A lone phenylalanine sits on a strand of the target, the largest oily side chain in a site rich in aspartates. The target is a bacterial antitoxin of the prevent-host-death family, part of a type II toxin-antitoxin system, and the binder is a nanobody.

Target sequence: MDQLEHAARRGQRVALSRRGSEFVVVALRVTAQDRHDVLIGRLPMTGEELTFRLDQIDSFQVVG

Starting nanobody: QVQLVESGGGVVQPGRSLRLSCAASGFTGVIVAMGWYRQAPGKQRELVARILSFSGSTNYADSVKGRFTISRDNSKNTMYLQMNSLKPEDTAVYYCAARALYRGGLAYEHWGQGTQVTVSS

Modelled complex:
Amino acid sequence: MDQLEHAARRGQRVALSRRGSEFVVVALRVTAQDRHDVLIGRLPMTGEELTFRLDQIDSFQVVG
Amino acid sequence: QVQLVESGGGVVQPGRSLRLSCAASGFTGVIVAMGWYRQAPGKQRELVARILSFSGSTNYADSVKGRFTISRDNSKNTMYLQMNSLKPEDTAVYYCAARALYRGGLAYEHWGQGTQVTVSS
């Protein structure tokens, strides 16, 4: 089981950097979108869903 | 140690086929994509084919569409490139590459040593 998929199945928070910008999101799922693999995450404060192309992620950490 | 090891290169006549293999080992990160690149002498390395780890979505250079097929066997952690209808223009060193994400570290592009493909009469 891939670490990102595992985090999504458990609803864990992931801290990630995308092209130099940092985000902390609740991981929801890893899926295909528009011919890319993406991580879908939700901002804890607002509930907004964000889409992160896996090829644009520079680093990640599972934070709980 | 992370390793990507290519095999299956060789010398063949135009119109023939070859199958390249890339065995991946030692990865502790999340492999998000794998691909084949090629470089002919005096030319820039170019993408030939790429496959995404989660969806299996593929992308090909225009010059190889319809002739080459990338695939992956996750049970063996091995990627393949089936090269049909080979042309002299396909002559190059073919490199296996993988992009990995590391927990607590930076994303990294791993490369194999390369395997020579020569298409000649």

All structures and outcomes here are computed predictions, not measurements. Residues are numbered sequentially along each chain, not by an antibody scheme.

At the start, the binder's CDR3 loop lies along target residues I57 to V62, including that phenylalanine, F60, while CDR2 gathers around target D37. Substitutions are always in the binder, and each variant is compared with the baseline, the best design so far.

What do L52M and S53F do in CDR2? L52 rests against target H36 and D37, while S53 only grazes D37.

Result: The variant ranks worse, with no reliable binding pose. A bulky ring at 53 may crowd the loop, but either substitution could be responsible.

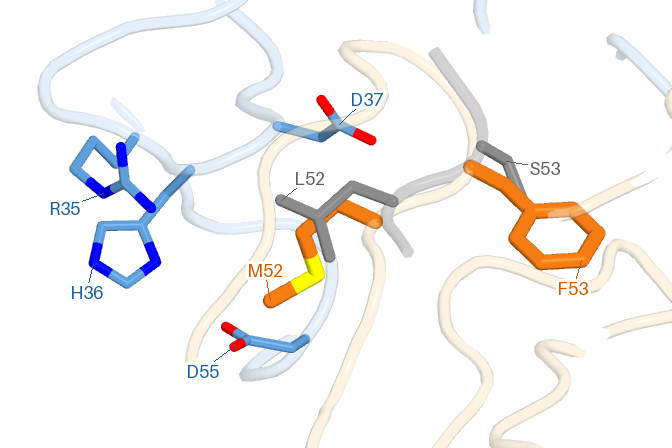
L52M and S53F near target R35, H36, D37 and D55, with old side chains gray, new ones orange and target residues blue. Throughout, dashed lines are the polar contacts of just the one model drawn; some don't hold up in repeat predictions, and the text doesn't count them.

How about V32N with R50N? V32, in CDR1, leans on target L54, and R50 brushes target D55.

Result: The calculation disfavors the pair and cannot place the binder with confidence. Polar asparagine is probably a poorer partner for leucine than valine is.

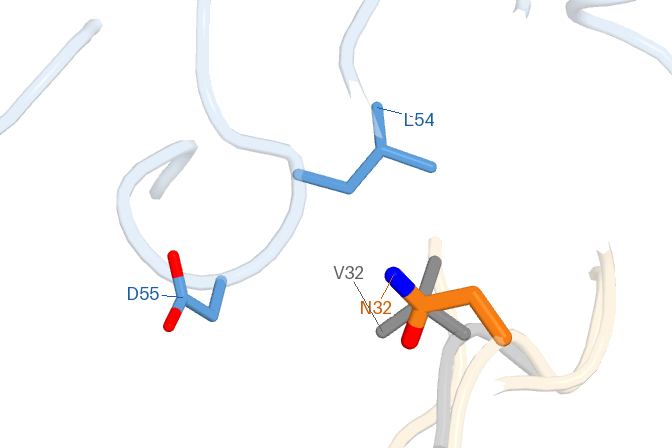
V32N, overlaid on the baseline pose, beside target L54 and D55.

What happens with R103K and A107V in CDR3? R103 lies against target F60 and V62 and hydrogen-bonds to Q61, while A107 pairs backbones with target D58.

Result: The predicted effect is negative, and the pose is uncertain. Lysine keeps the charge but lacks arginine's flat tip, and valine adds bulk near the backbone. Either might disturb the fit.

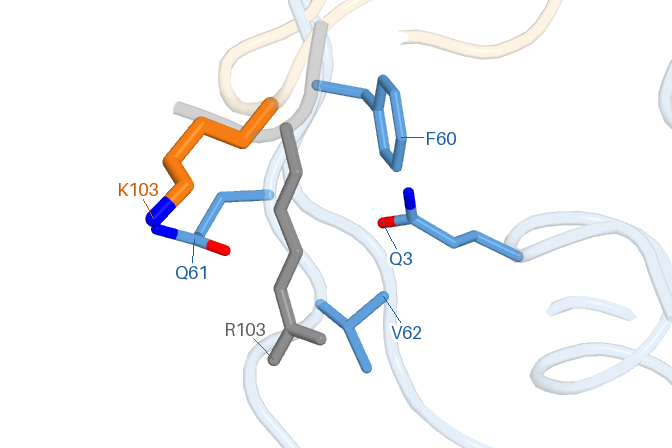
R103K, overlaid on the baseline pose, with target Q3, F60, Q61 and V62.

How do R50Y and G105E fare? Both old residues are peripheral, R50 near target D55 and G105 near target D58, S59 and F60.

Result: This variant ranks lower. No dependable pose emerges to explain why, though extra negative charge may suit this acidic site poorly.

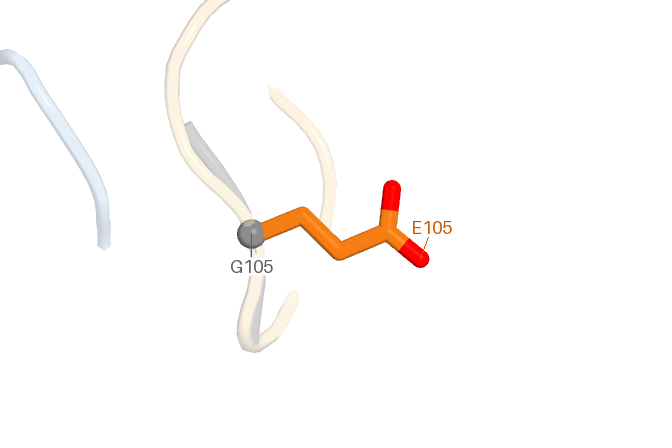
G105E, with no target residue close enough to be drawn.

What about G105R with A107S? G105 skims the target strand, where A107 touches D58 and bonds to its backbone.

Result: The ranking is essentially unchanged, so the starting design stays. S107 preserves alanine's contacts and R105 hardly reaches target D58 and S59, forming no salt bridge, which likely explains the tie.

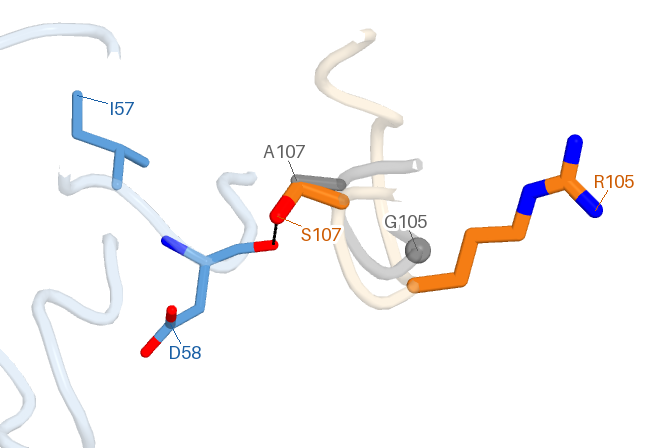
A107S and G105R beside target I57 and D58.

What comes of F54Y and R103S? F54 sits against target E5, V30 and D37, and R103 contacts target F60, Q61 and V62.

Result: The calculation favors the pair, and both enter the baseline. Y54 keeps the ring's contacts, touches target L54 and hydrogen-bonds to target D2. S103 retains only F60, while binder R99 gains a bond to the backbone of target L54. Tyrosine's hydroxyl plausibly suits the acidic surroundings, though the credit cannot be divided.

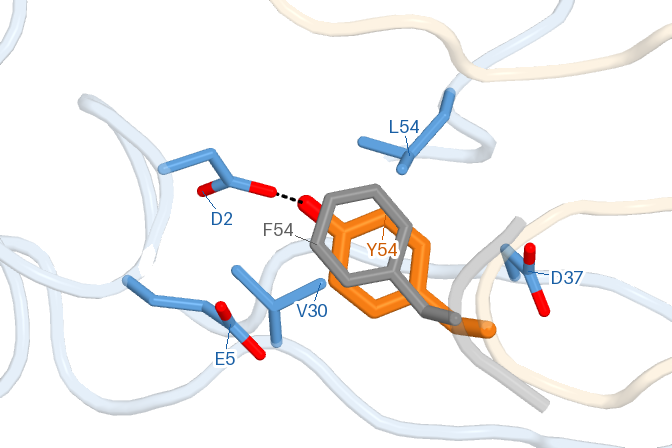
F54Y among target D2, E5, V30, D37 and L54.

Where do L52N and G105K lead? L52 covers target H36 and D37, whereas G105 makes only glancing contact.

Result: The variant ranks worse and has no settled pose. Since another positive residue was tolerated at 105, suspicion falls on asparagine, which may give up leucine's packing without replacing it.

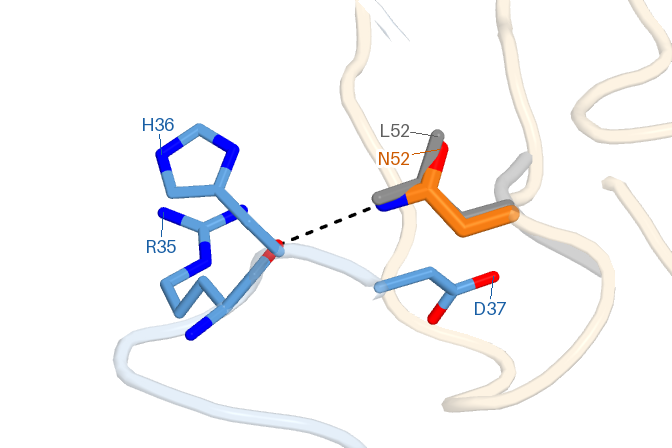
L52N beside target R35, H36 and D37.

What is the effect of S53K and S57A? In this baseline, the backbone of S53 bonds to target D37, and S57 touches target R35 and bonds to its backbone.

Result: The predicted effect is positive, and both are carried forward. K53 keeps its backbone bond, while A57 keeps only the packing. Elsewhere, binder V30 meets target F60, binder V32 meets target D55, and Y54 bonds to target E5. Y54 also leaves target L54, and binder R99 loses its bonds to target L54 and I57. The gain may reflect this resettling, or lysine's general attraction to an acidic surface.

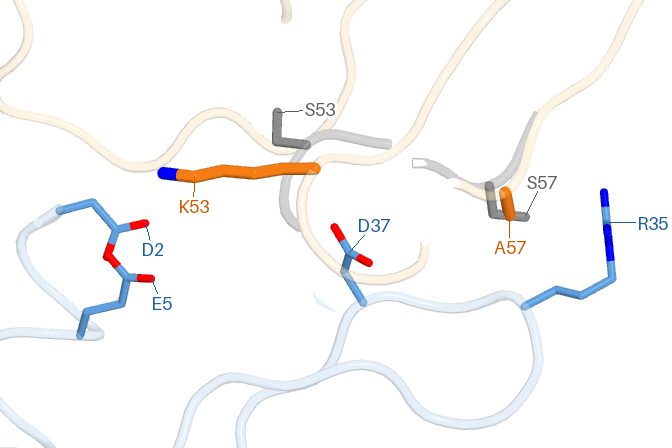
S53K and S57A with target D2, E5, R35 and D37.

How does CDR3 respond to Y102P and A107G? Y102 grazes target Q3 and F60, and A107 now only brushes target D58.

Result: The variant ranks far lower. G107 pairs backbones with D58, but S103 loses a bond to target V62, and Y54 loses target T31 and A32. Rigid proline and flexible glycine may reshape the loop enough to shift the whole binder.

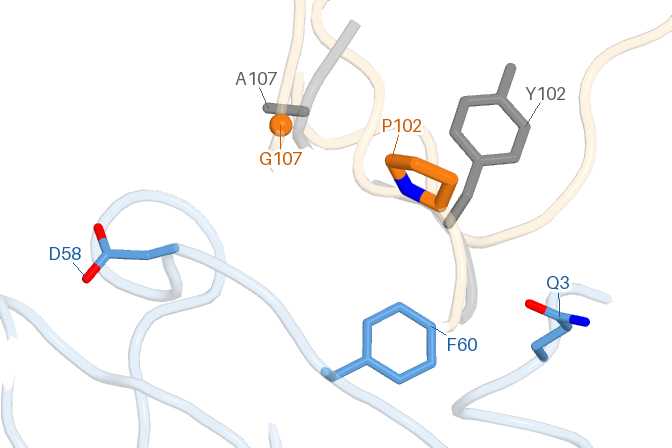
Y102P and A107G near target Q3, D58 and F60.

What do L101D and L106R bring? L101 nestles against target I57 and F60, while L106 lightly touches target D58 and S59.

Result: They are strongly disfavored by the calculation, which finds no trustworthy pose. A likely cost is putting aspartate, which prefers water, against hydrophobic side chains.

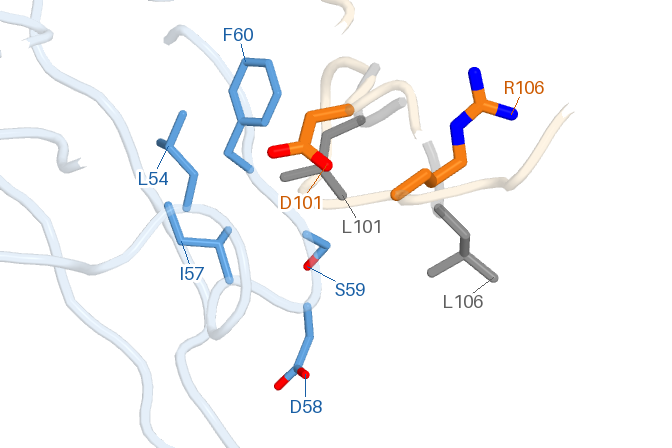
L101D and L106R, overlaid on the baseline pose, with target L54, I57, D58, S59 and F60.

What about S55G and G104E? S55 touches target R35 and bonds to D37 through both backbone and side chain. The backbone of G104 bonds to target F60 and Q61.

Result: The predicted effect is strongly negative, leaving the pose unresolved. Glycine removes the hydroxyl that held D37, and glutamate may not accommodate the backbone shape at 104.

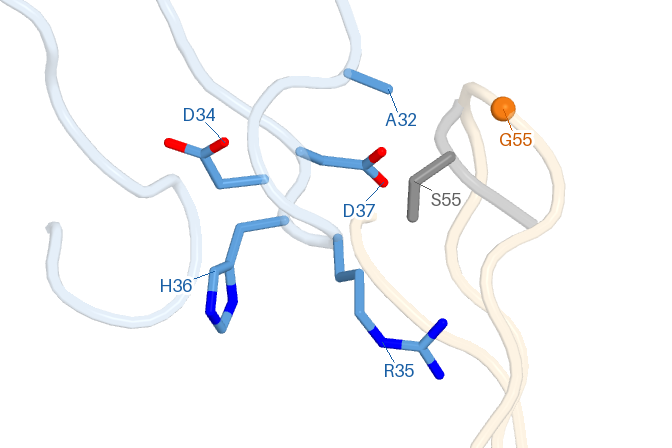
S55G with target A32, D34, R35, H36 and D37.

How do L52F and Y54F compare? L52 lies on target H36 and D37, and Y54 hydrogen-bonds to target D2 and E5.

Result: The variant ranks far worse. F54 keeps the ring's packing but loses those bonds, F52 scarcely reaches D37, and binder T58 loses its bond to target R35. The missing hydroxyl and an ill-fitting ring at 52 may both contribute.

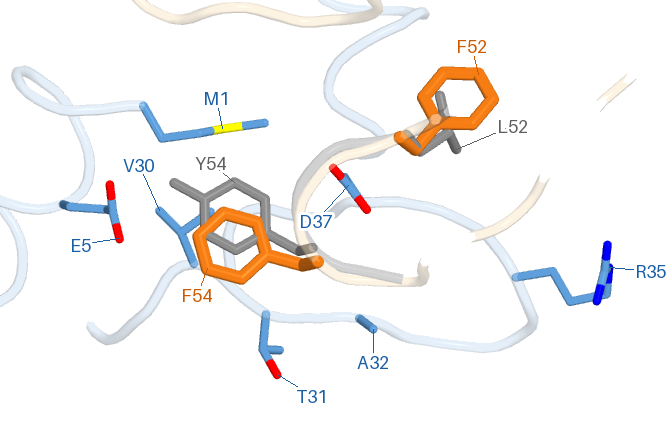
Y54F and L52F with target residues including E5, V30, R35 and D37.

What follows from L101I and S103G? L101 contacts target I57 and F60, and S103 now bonds to target Q3 and V62 while touching F60.

Result: The pair ranks much lower, without a credible pose. Isoleucine branches closer to the backbone and glycine has no hydroxyl, so either altered packing or lost bonding could matter.

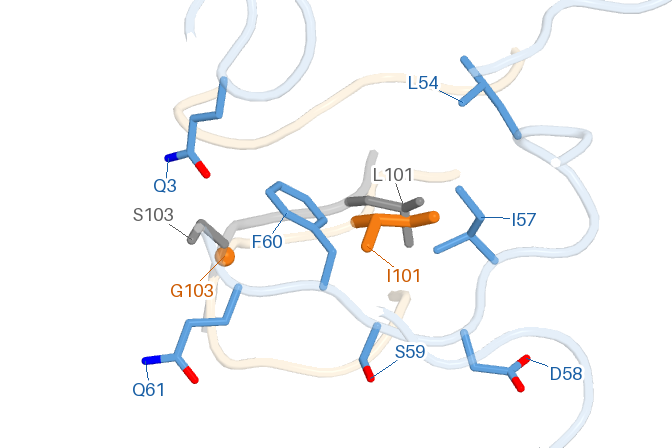
L101I and S103G with target residues including Q3, I57, F60 and Q61.

What happens when L52K accompanies G104L? L52 rests on target H36 and D37, and G104 pairs backbones with target F60.

Result: The calculation strongly disfavors this variant and leaves its placement uncertain. As with G104E, a side chain at 104 may disrupt the pairing, although neither substitution is tested alone.

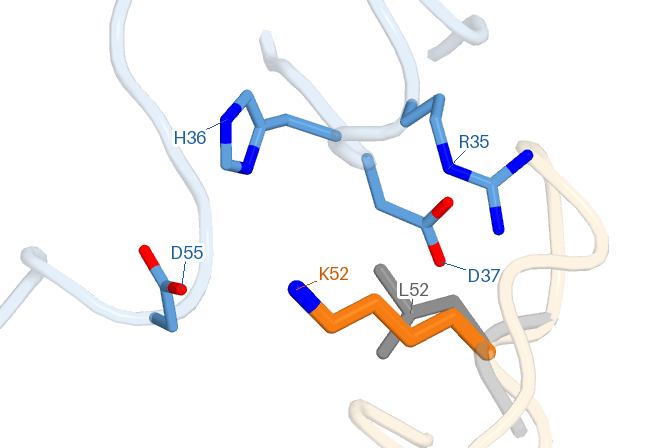
L52K near target R35, H36, D37 and D55.

How do Y54F and Y102V fare together? Y54 offers its hydroxyl to target D2 and E5, while Y102 skims target Q3 and F60.

Result: They rank far worse, and no reliable pose emerges. Losing the hydroxyl again accompanies a large drop, but so does replacing Y102, which may support the shape of CDR3.

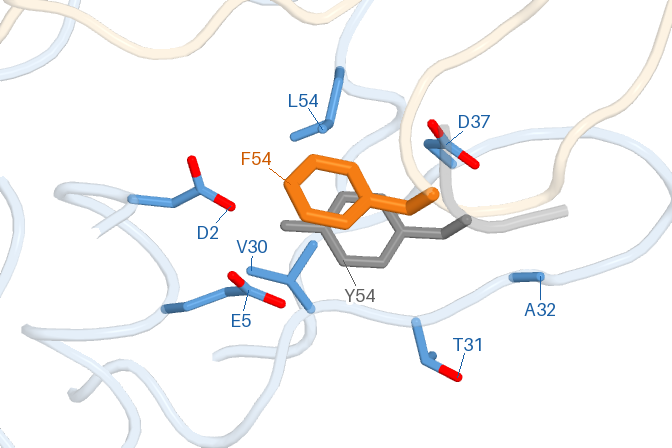
Y54F among target D2, E5, V30, T31, A32, D37 and L54.

What does T28N do alongside L52K? T28, in CDR1, just reaches target Q3, and L52 sits against target H36 and D37.

Result: The variant ranks higher and becomes the baseline. N28 settles against Q3 and pairs backbones with it. K52 hydrogen-bonds to target H36 and the R35 backbone and forms a salt bridge with target D55. Binder S55 also gains a bond to R35, while binder V32 loses D55. Lysine's reach and charge seem well matched here, suggesting that G104L drove the earlier drop, though N28 may share the credit.

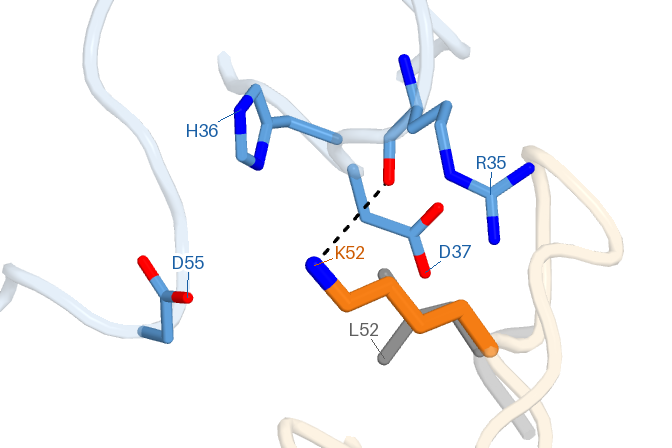
L52K beside target R35, H36, D37 and D55.

What about V32E with G105S? V32 leans on target L54, and G105 has no consistent partner.

Result: The predicted effect is strongly negative. E32 still touches L54 but sits close to target D55, so repulsion is the likely cause. S105 grazes the target strand and A107 regains its bond to target D58, but N28 loses its bond to target Q3 and binder V30 leaves L54.

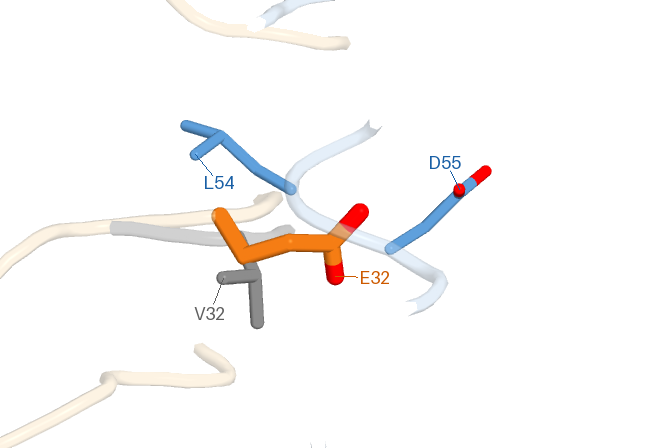
V32E beside target L54 and D55.

How do Y54R and S55V turn out? Y54 bonds to target D2 and E5 and lies across V30, T31 and A32, while S55 bonds to target R35 and D37.

Result: The variant ranks lower. R54 forms salt bridges with D2 and E5 but loses A32. V55 touches target A32, R35 and H36 yet lacks serine's side-chain bonds, and binder A57 and T58 both lose R35. The new charge pairs apparently fail to repay those losses.

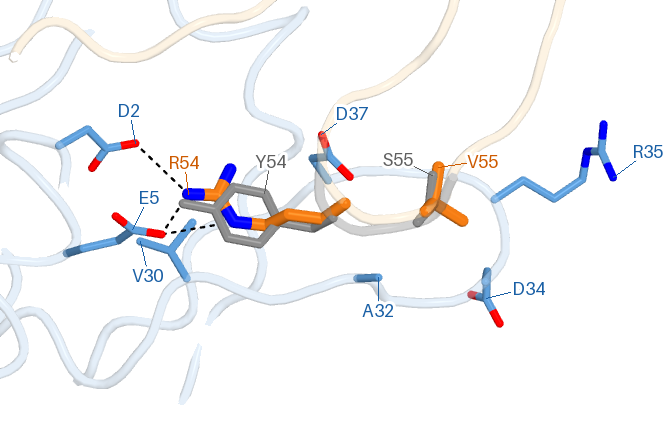
Y54R and S55V with target D2, E5, V30, A32, D34, R35 and D37.

The best design carries T28N, L52K, S53K, F54Y, S57A and R103S. It ranks far better than the start, and its interface is predicted with confidence.

Final nanobody: QVQLVESGGGVVQPGRSLRLSCAASGFNGVIVAMGWYRQAPGKQRELVARIKKYSGATNYADSVKGRFTISRDNSKNTMYLQMNSLKPEDTAVYYCAARALYSGGLAYEHWGQGTQVTVSS

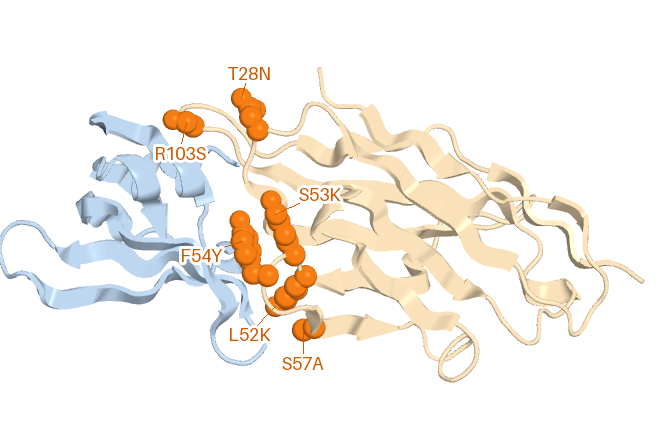
The final complex, with the target pale blue, the binder pale orange and side chains that differ from the start as orange spheres.

Because substitutions came in pairs, this target's preferences are inferences. In CDR2, the predictions favor side chains that offer hydrogen bonds to acids: lysine at 52 reaching target D55, tyrosine at 54 bonding to target D2 and E5 while its ring packs, and serine at 55 holding target D37. Against target L54, I57 and F60 they favor hydrophobic partners, namely binder V30, V32 and L101. Binder N28, S103 and G104 add bonds to the target's backbone.

The predictions argue against acidic residues at binder positions 32 and 101, a large side chain at 104, losing the hydroxyls at 54 and 55, and reshaping CDR3 around Y102. Positive charge appears most useful where it reaches a partner while leaving the neighboring hydrogen bonds intact.